A nanobody against an actinomycete HMA domain

A surface of short side chains and exposed backbone gives a binder little to grip. This site on an HMA domain-containing protein from Actinomycetes posed that problem, with small nonpolar residues lying beside charged groups that are costly to bury without partners.

The target sequence was: MTIQTYRVSGMTCGHCASAVNKELTALDGVADVAVNLETGEVRVASTGPLDDGQVRDAIAEAGFELV

The starting nanobody was: QVQLVESGGGLVQAGGSLRLSCAASGFTSGIAVMAWYRQAPGKQRELVAAIFSNGRTQYADFVKGRFTISRGNAKNTVYLQMNSLSVEDTAVYYCATVVWRGDRILGEYWGQGTQVTVSS

Predicted complex (target, then binder):
Amino acid sequence: MTIQTYRVSGMTCGHCASAVNKELTALDGVADVAVNLETGEVRVASTGPLDDGQVRDAIAEAGFELV
Amino acid sequence: QVQLVESGGGLVQAGGSLRLSCAASGFTSGIAVMAWYRQAPGKQRELVAAIFSNGRTQYADFVKGRFTISRGNAKNTVYLQMNSLSVEDTAVYYCATVVWRGDRILGEYWGQGTQVTVSS
């Protein structure tokens, strides 16, 4: 089990959290995602280490940018 | 207090089968994932199989269709059916989970492990 923390820019509303959640949860091995809109922090629980490129691509697909 | 209890390990001949159980208790919110890991002497702990809250499953490549993870009726219990066991499967098998409350991840929890020994 791994919990990794990322910072995401561009999230300005509650729908942003849902979009990020949806795209990250689609990655293989992701169990849960917690989004903090006030700080831009996104915590991801997964069964193993996530590839940073895959995370970046998922955040971009949601419409935001991994910092 | 969240507790995970593994059972079902033991000694089995190569080609044989075992069924591991993991019972989770002591939590007040949903379980996002229940997973089996294993660690052989001198090796790093590695994922074996996982079952997610939406019913999806994940298997490590070395499983090659020999193991099946499933959820019990009480949904706080998972099983690992291990078939066609070989000496290379000898390890301590651990159950693990992530527990969350609301939209926050509280932490990860591990069982004490159950020994599986495959003799040739």
């Amino acid at each position: 089990m791994t919990i990794q923390t990322y910072r995401v820019s561009g999230m300005t509303c509650g729908h942003c959290a849902s979009a990020v959640n949806k795209e990250l949860t689609a990655l293989d091995g992701v169990a849960d995602v917690a989004v903090n809109l006030e700080t831009g922090e996104v915590r991801v629980a997964s069964t193993g280490p996530l590839d940073d490129g895959q995370v970046r691509d998922a955040i971009a697909e949601a419409g935001f940018e991994l910092v | 207090q969240v507790q995970l209890v593994e059972s079902g390990g033991g000694l089995v001949q190569a080609g044989g089968s075992l069924r591991l159980s993991c019972a989770a208790s002591g939590f007040t919110s949903g379980i996002a994932v229940m997973a089996w890991y294993r660690q052989a002497p001198g090796k790093q702990r590695e994922l074996v199989a996982a079952i997610f809250s939406n019913g999806r499953t994940q298997y490590a490549d070395f499983v090659k269709g020999r193991f099946t993870i499933s959820r019990g009726n009480a949904k706080n219990t998972v099983y690992l059916q291990m078939n066609s066991l070989s000496v290379e499967d000898t390890a301590v098998y651990y159950c693990a989970t992530v527990v969350w409350r609301g939209d926050r991840i509280l932490g990860e929890y591990w069982g004490q492990g159950t020994q599986v020994t495959v003799s040739s």

All structures and binding outcomes here were predicted by computer rather than measured. Numbering runs sequentially along each chain, without an antibody scheme.

Initially, binder Val33, Tyr37, Ala96, Val98, Glu108 and Trp110 surrounded target Met1. Binder Phe52 and Gln58 in CDR2 met target Thr47, while Trp100 and Ile105 in CDR3 lay against the target's strands.

With Phe52Tyr/Gln58Tyr/Asp103Pro built in, the nanobody was predicted to be a looser partner than the start. Binder Phe52 had covered target Gly29, Val30, Ala31 and Thr47, Gln58 had hydrogen-bonded to Thr47, and Asp103 had grazed target Ala34. The variant could not be placed reliably, leaving the cause open.

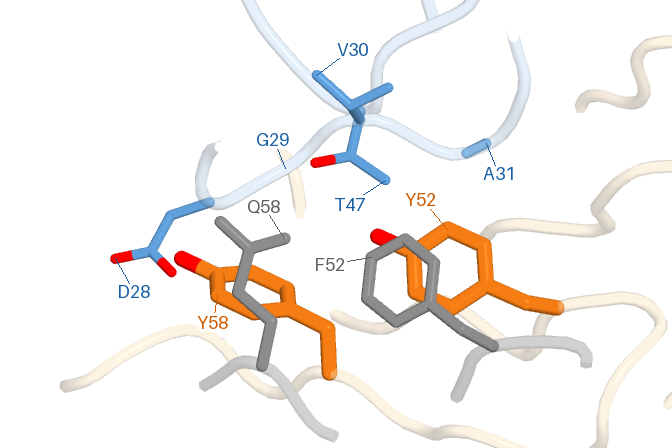
Phe52Tyr and Gln58Tyr are shown near target Gly29, Ala31 and Thr47, with old side chains gray, new ones orange and target residues blue. Each close-up shows one of several predicted models, with close polar atoms joined by dashes; a bond that most other predictions lack is treated as absent in the text.

Ala32Val/Thr97Val/Ile105Leu read as a gain for predicted binding and was carried forward. Binder Val32 rested against target Ala31 and Asp32, which alanine had scarcely reached, so its extra bulk may have helped. Binder position 97 stayed peripheral, and Leu105 held none of isoleucine's contacts with target Ile3, Ala34, Arg43 and Ala45 steadily.

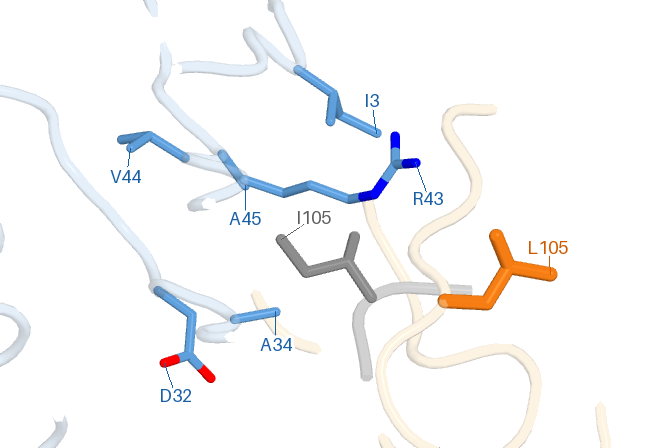
Ile105Leu is shown beside target Ile3, Ala34, Arg43 and Ala45.

Trp100Val/Glu108Pro made the modelled binder far more potent than the best design so far, and both edits were kept. Binder Val100 gave up tryptophan's hydrogen bond to target Asp32 and its close packing, while Pro108 remained against target Met1. Binder Val98 now reached target Ile3, and Leu105 gained target Asp32 and Ala34. Less bulk and a backbone restrained by proline may together have seated CDR3 better.

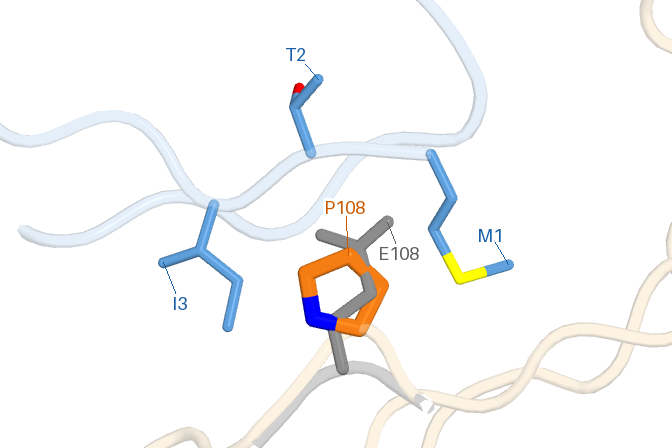
Glu108Pro is shown beside target Met1, Thr2 and Ile3.

Ala50Asn/Leu106Ile/Pro108Lys appeared highly detrimental to computed binding. Binder Ala50 and Leu106 had only brushed target Thr47 and Ile3, respectively, whereas Pro108 had leaned on Met1. No dependable complex emerged, but a flexible, charged lysine was plausibly a poor substitute for the compact ring.

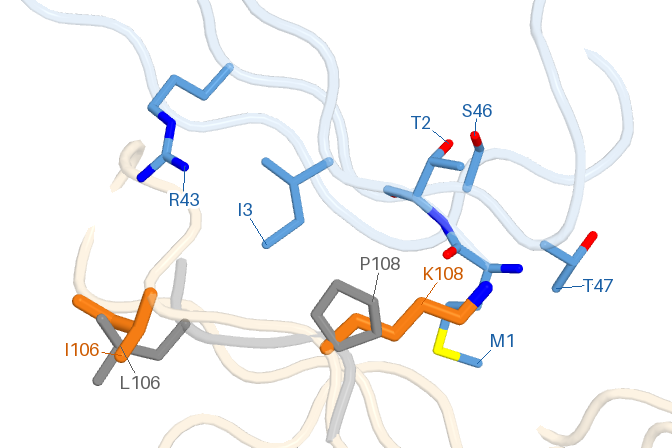
Pro108Lys and Leu106Ile are overlaid on the earlier pose near target Met1, Ile3 and Arg43.

The Ala35Lys/Gly107Ala variant seemed, in prediction, to bind far less strongly than the best design so far. Binder Ala35 had sat at the fringe of target Met1, and Gly107 at that of target Ile3. Larger residues may have lacked room, although the new arrangement was too uncertain to show this.

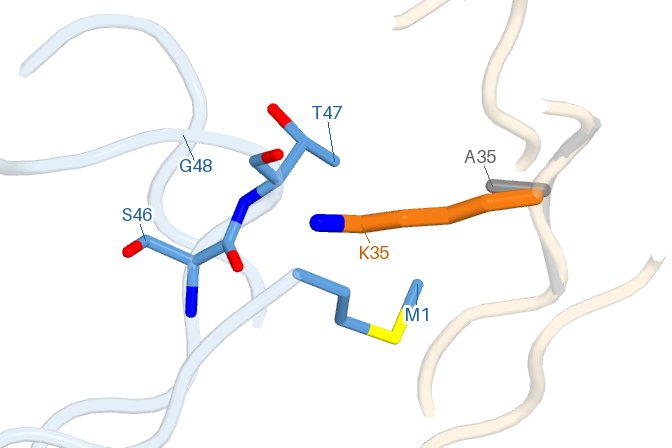
Ala35Lys is overlaid on the earlier pose near target Met1 and Thr47.

Engineering in Val32Tyr/Leu105Tyr gave what was expected to be a much looser partner. Binder Val32 had touched target Ala31 and Asp32. In the best design so far, Leu105 spanned target Ile3, Asp32, Ala34, Arg43, Val44 and Ala45, with a backbone hydrogen bond to Arg43. The variant had no clear placement, perhaps because aromatic rings crowded this close fit.

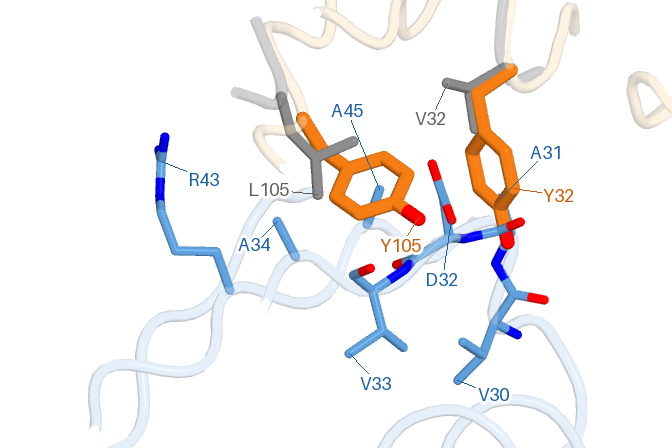
Leu105Tyr and Val32Tyr are overlaid on the earlier pose near target Ala31, Asp32 and Arg43.

Val33Ala/Gln58Lys/Pro108Glu amounted to a large loss for predicted binding. Binder Val33 and Pro108 had both contacted target Met1, and Gln58 had hydrogen-bonded to target Thr47. Thinner nonpolar cover and an altered polar partner could each have hurt, but no trustworthy structure distinguished them.

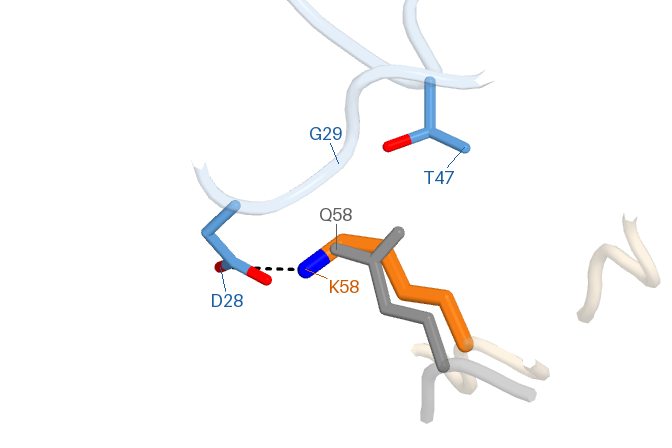
Gln58Lys is shown beside target Asp28, Gly29 and Thr47.

Val98Thr/Pro108Val rendered the modelled binder far less potent. Binder Val98 had bridged target Met1 and Ile3, with Pro108 also on Met1. The new contacts were unresolved, but threonine would bring a hydroxyl into a nonpolar patch, and valine would release proline's hold on the backbone.

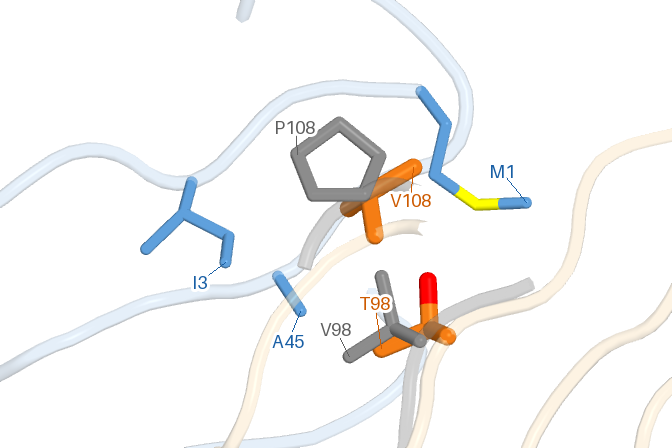
Val98Thr and Pro108Val are shown beside target Met1, Ile3 and Ala45.

Leu105Ile/Leu106Asp appeared very harmful to predicted binding. Binder Ile105 touched the same residues as leucine but lost the backbone hydrogen bond to target Arg43, while Asp106, like its predecessor, only skimmed target Ile3. Branching nearer the backbone may have shifted the loop, or the new charge may have been unwelcome.

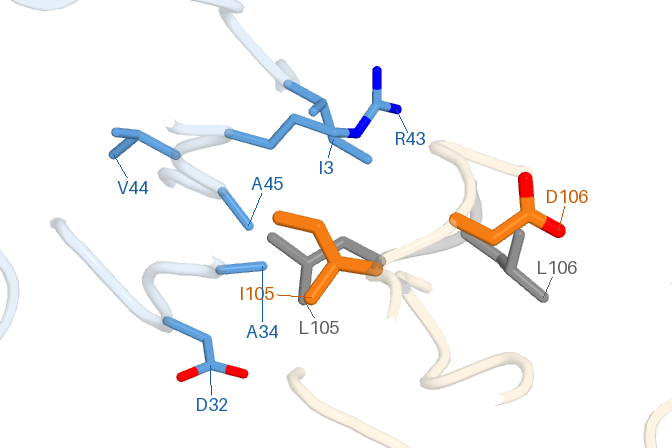
Leu105Ile and Leu106Asp are shown beside target Ile3, Asp32 and Arg43.

It seemed from the calculation that Gly107Tyr/Pro108Ile bound less strongly than the best design so far. Binder Ile108 extended from target Met1 to Thr2 and Ile3, Tyr107 remained marginal, and Leu106 gained target Ile3, Asp32 and Arg43. However, binder Ala96, Val98 and Leu105 lost target Met1, Ile3 and Asp32, respectively. The added contacts apparently did not repay those displaced.

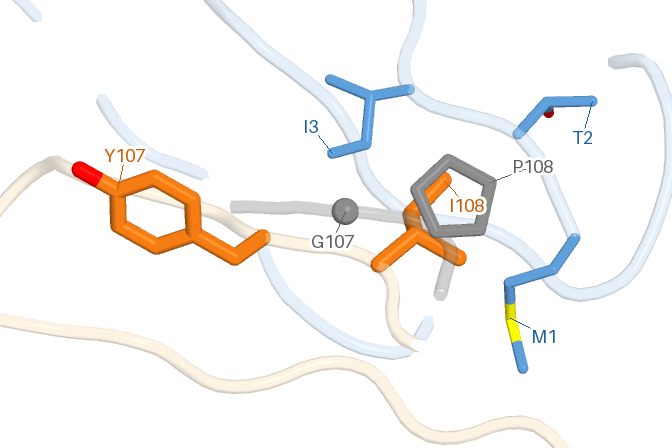
Pro108Ile and Gly107Tyr are shown beside target Met1, Thr2 and Ile3.

With Val33Leu/Gln58His, the target was predicted to find the nanobody a far looser partner. Binder Val33 had fitted against target Met1 and Ala31, and Gln58 had bonded to target Thr47. Leucine may have been too long, or histidine unable to reproduce that bond, though no convincing geometry was obtained.

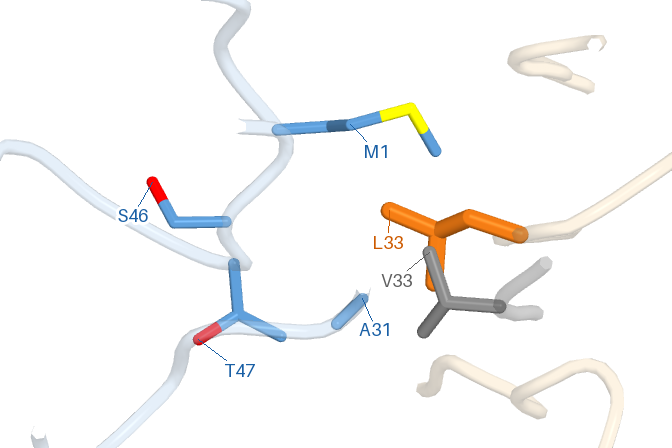
Val33Leu is shown beside target Met1, Ala31 and Thr47.

Val97Thr/Asp103Asn counted as a gain for computed binding and was carried forward. Where binder Asp103 had merely grazed target Ala34, Asn103 hydrogen-bonded to the backbone of target Val35. An amide can donate a hydrogen bond as a carboxylate cannot, which may explain the gain, though the restored Thr97, still hardly touching the target, could have contributed. Binder Phe52 also picked up target Val30, while Val32 let go of target Ala31.

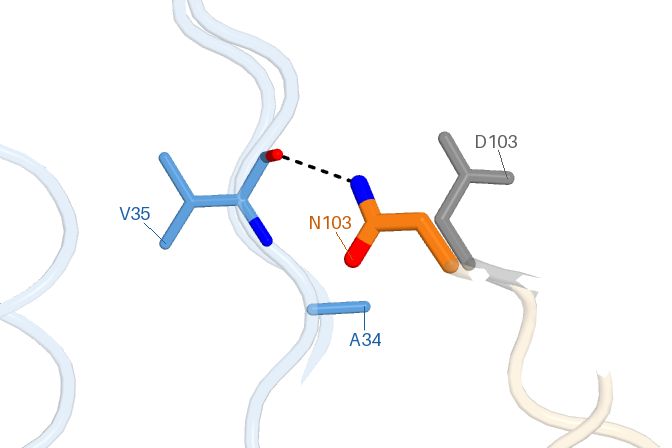
Asp103Asn is shown beside target Ala34 and Val35.

Val32Ile/Ala96Leu/Leu105Glu left the binder far less potent, by prediction, than the best design so far. Binder Val32 had met target Asp32, Ala96 had adjoined target Met1, and Leu105 had lain across the strands. The complex was poorly defined, but leucine might have crowded Met1, and glutamate would put charge on a largely nonpolar patch beside Asp32.

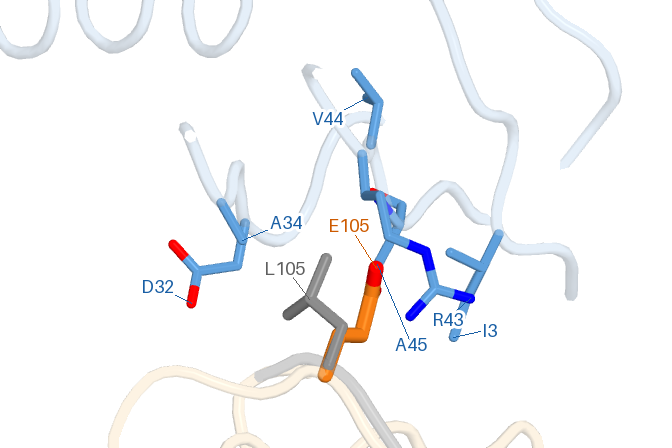
Leu105Glu is overlaid on the earlier pose near target Ile3, Asp32 and Arg43.

Val32Ile/Pro108Asp looked severely detrimental to modelled binding. Binder Ile32 added target Ala31 and Asp108 still met target Met1, yet Phe52 lost target Val30 and Val98 lost target Ile3 and Ala45. The edited positions thus kept their contacts, possibly at the expense of the fit elsewhere.

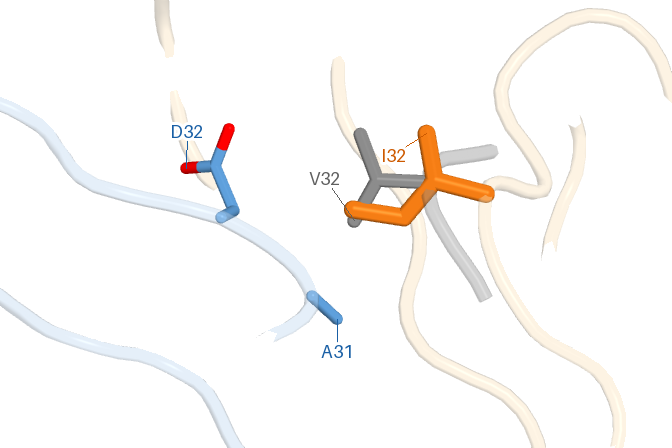
Val32Ile is shown beside target Ala31 and Asp32.

The Arg56Tyr/Leu106Ile/Gly107His variant was predicted to bind much less strongly. Binder Arg56 had hydrogen-bonded to the backbone of target Val30, while Leu106 and Gly107 had lightly touched target Ile3. Loss of that bond or of glycine's flexibility might have been responsible, but no reliable structure was available to check.

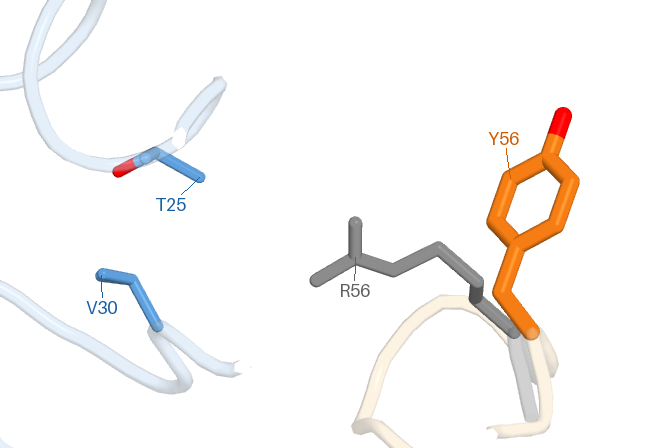
Arg56Tyr is overlaid on the earlier pose near target Thr25 and Val30.

Introducing Arg56Glu/Val100Trp was expected to make a far looser partner. Binder Glu56 could not donate arginine's hydrogen bond to target Val30, and Trp100 restored bulk where valine had just brushed target Asp32. Either could have contributed, and the variant's placement remained uncertain.

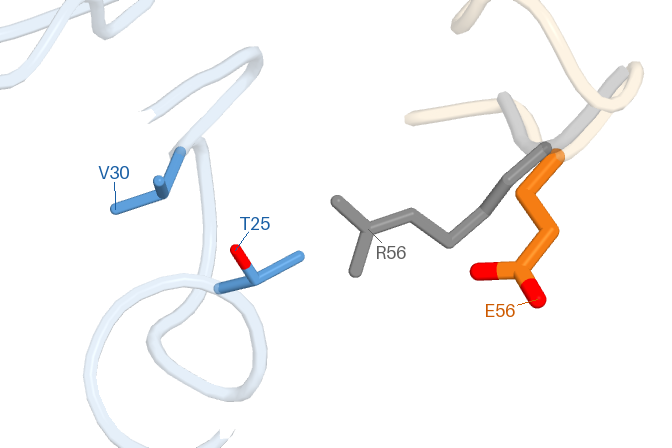
Arg56Glu is overlaid on the earlier pose near target Thr25 and Val30.

The best design overall came from the Val97Thr/Asp103Asn step and was predicted to bind far better than the start. Its net edits were Ala32Val/Trp100Val/Asp103Asn/Ile105Leu/Glu108Pro.

Its sequence was: QVQLVESGGGLVQAGGSLRLSCAASGFTSGIVVMAWYRQAPGKQRELVAAIFSNGRTQYADFVKGRFTISRGNAKNTVYLQMNSLSVEDTAVYYCATVVVRGNRLLGPYWGQGTQVTVSS

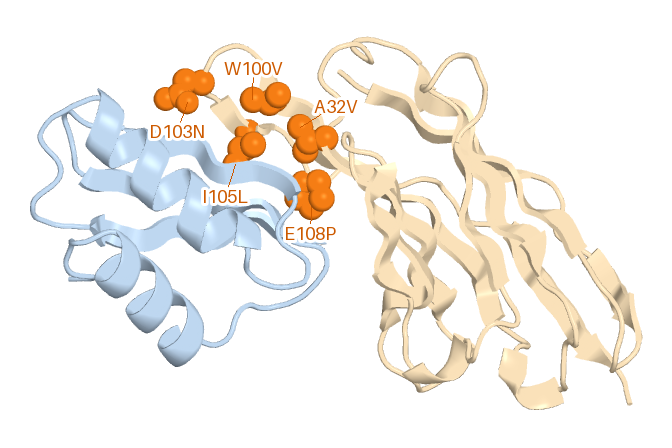
The final complex is shown with the target pale blue, the binder pale orange and side chains that differ from the start as orange spheres.

The predictions favored a nonpolar enclosure for target Met1, formed by binder Val33, Tyr37, Ala96, Val98, Pro108 and Trp110. Along the target's strands they favored binder Leu105, with its backbone bond to target Arg43, and compact valines at binder positions 32 and 100. Binder Leu47 and Phe52 supplied nonpolar cover around target Thr47, which also took hydrogen bonds with Tyr37 and Gln58. Hydrogen-bond donors at binder positions 56 and 103 appeared to suit the backbone of target Val30 and Val35.

The predictions disfavored designs that replaced binder Pro108, enlarged Ala35, Ala96 or Gly107, put polar or aromatic groups in place of the aliphatic residues at 98 and 105, or exchanged Arg56 or Gln58. Because edits always came in groups, these preferences were inferred rather than isolated. Together they pointed to compact nonpolar side chains at the center of the site, hydrogen bonds at its rim, and no added bulk or charge where the fit was already close.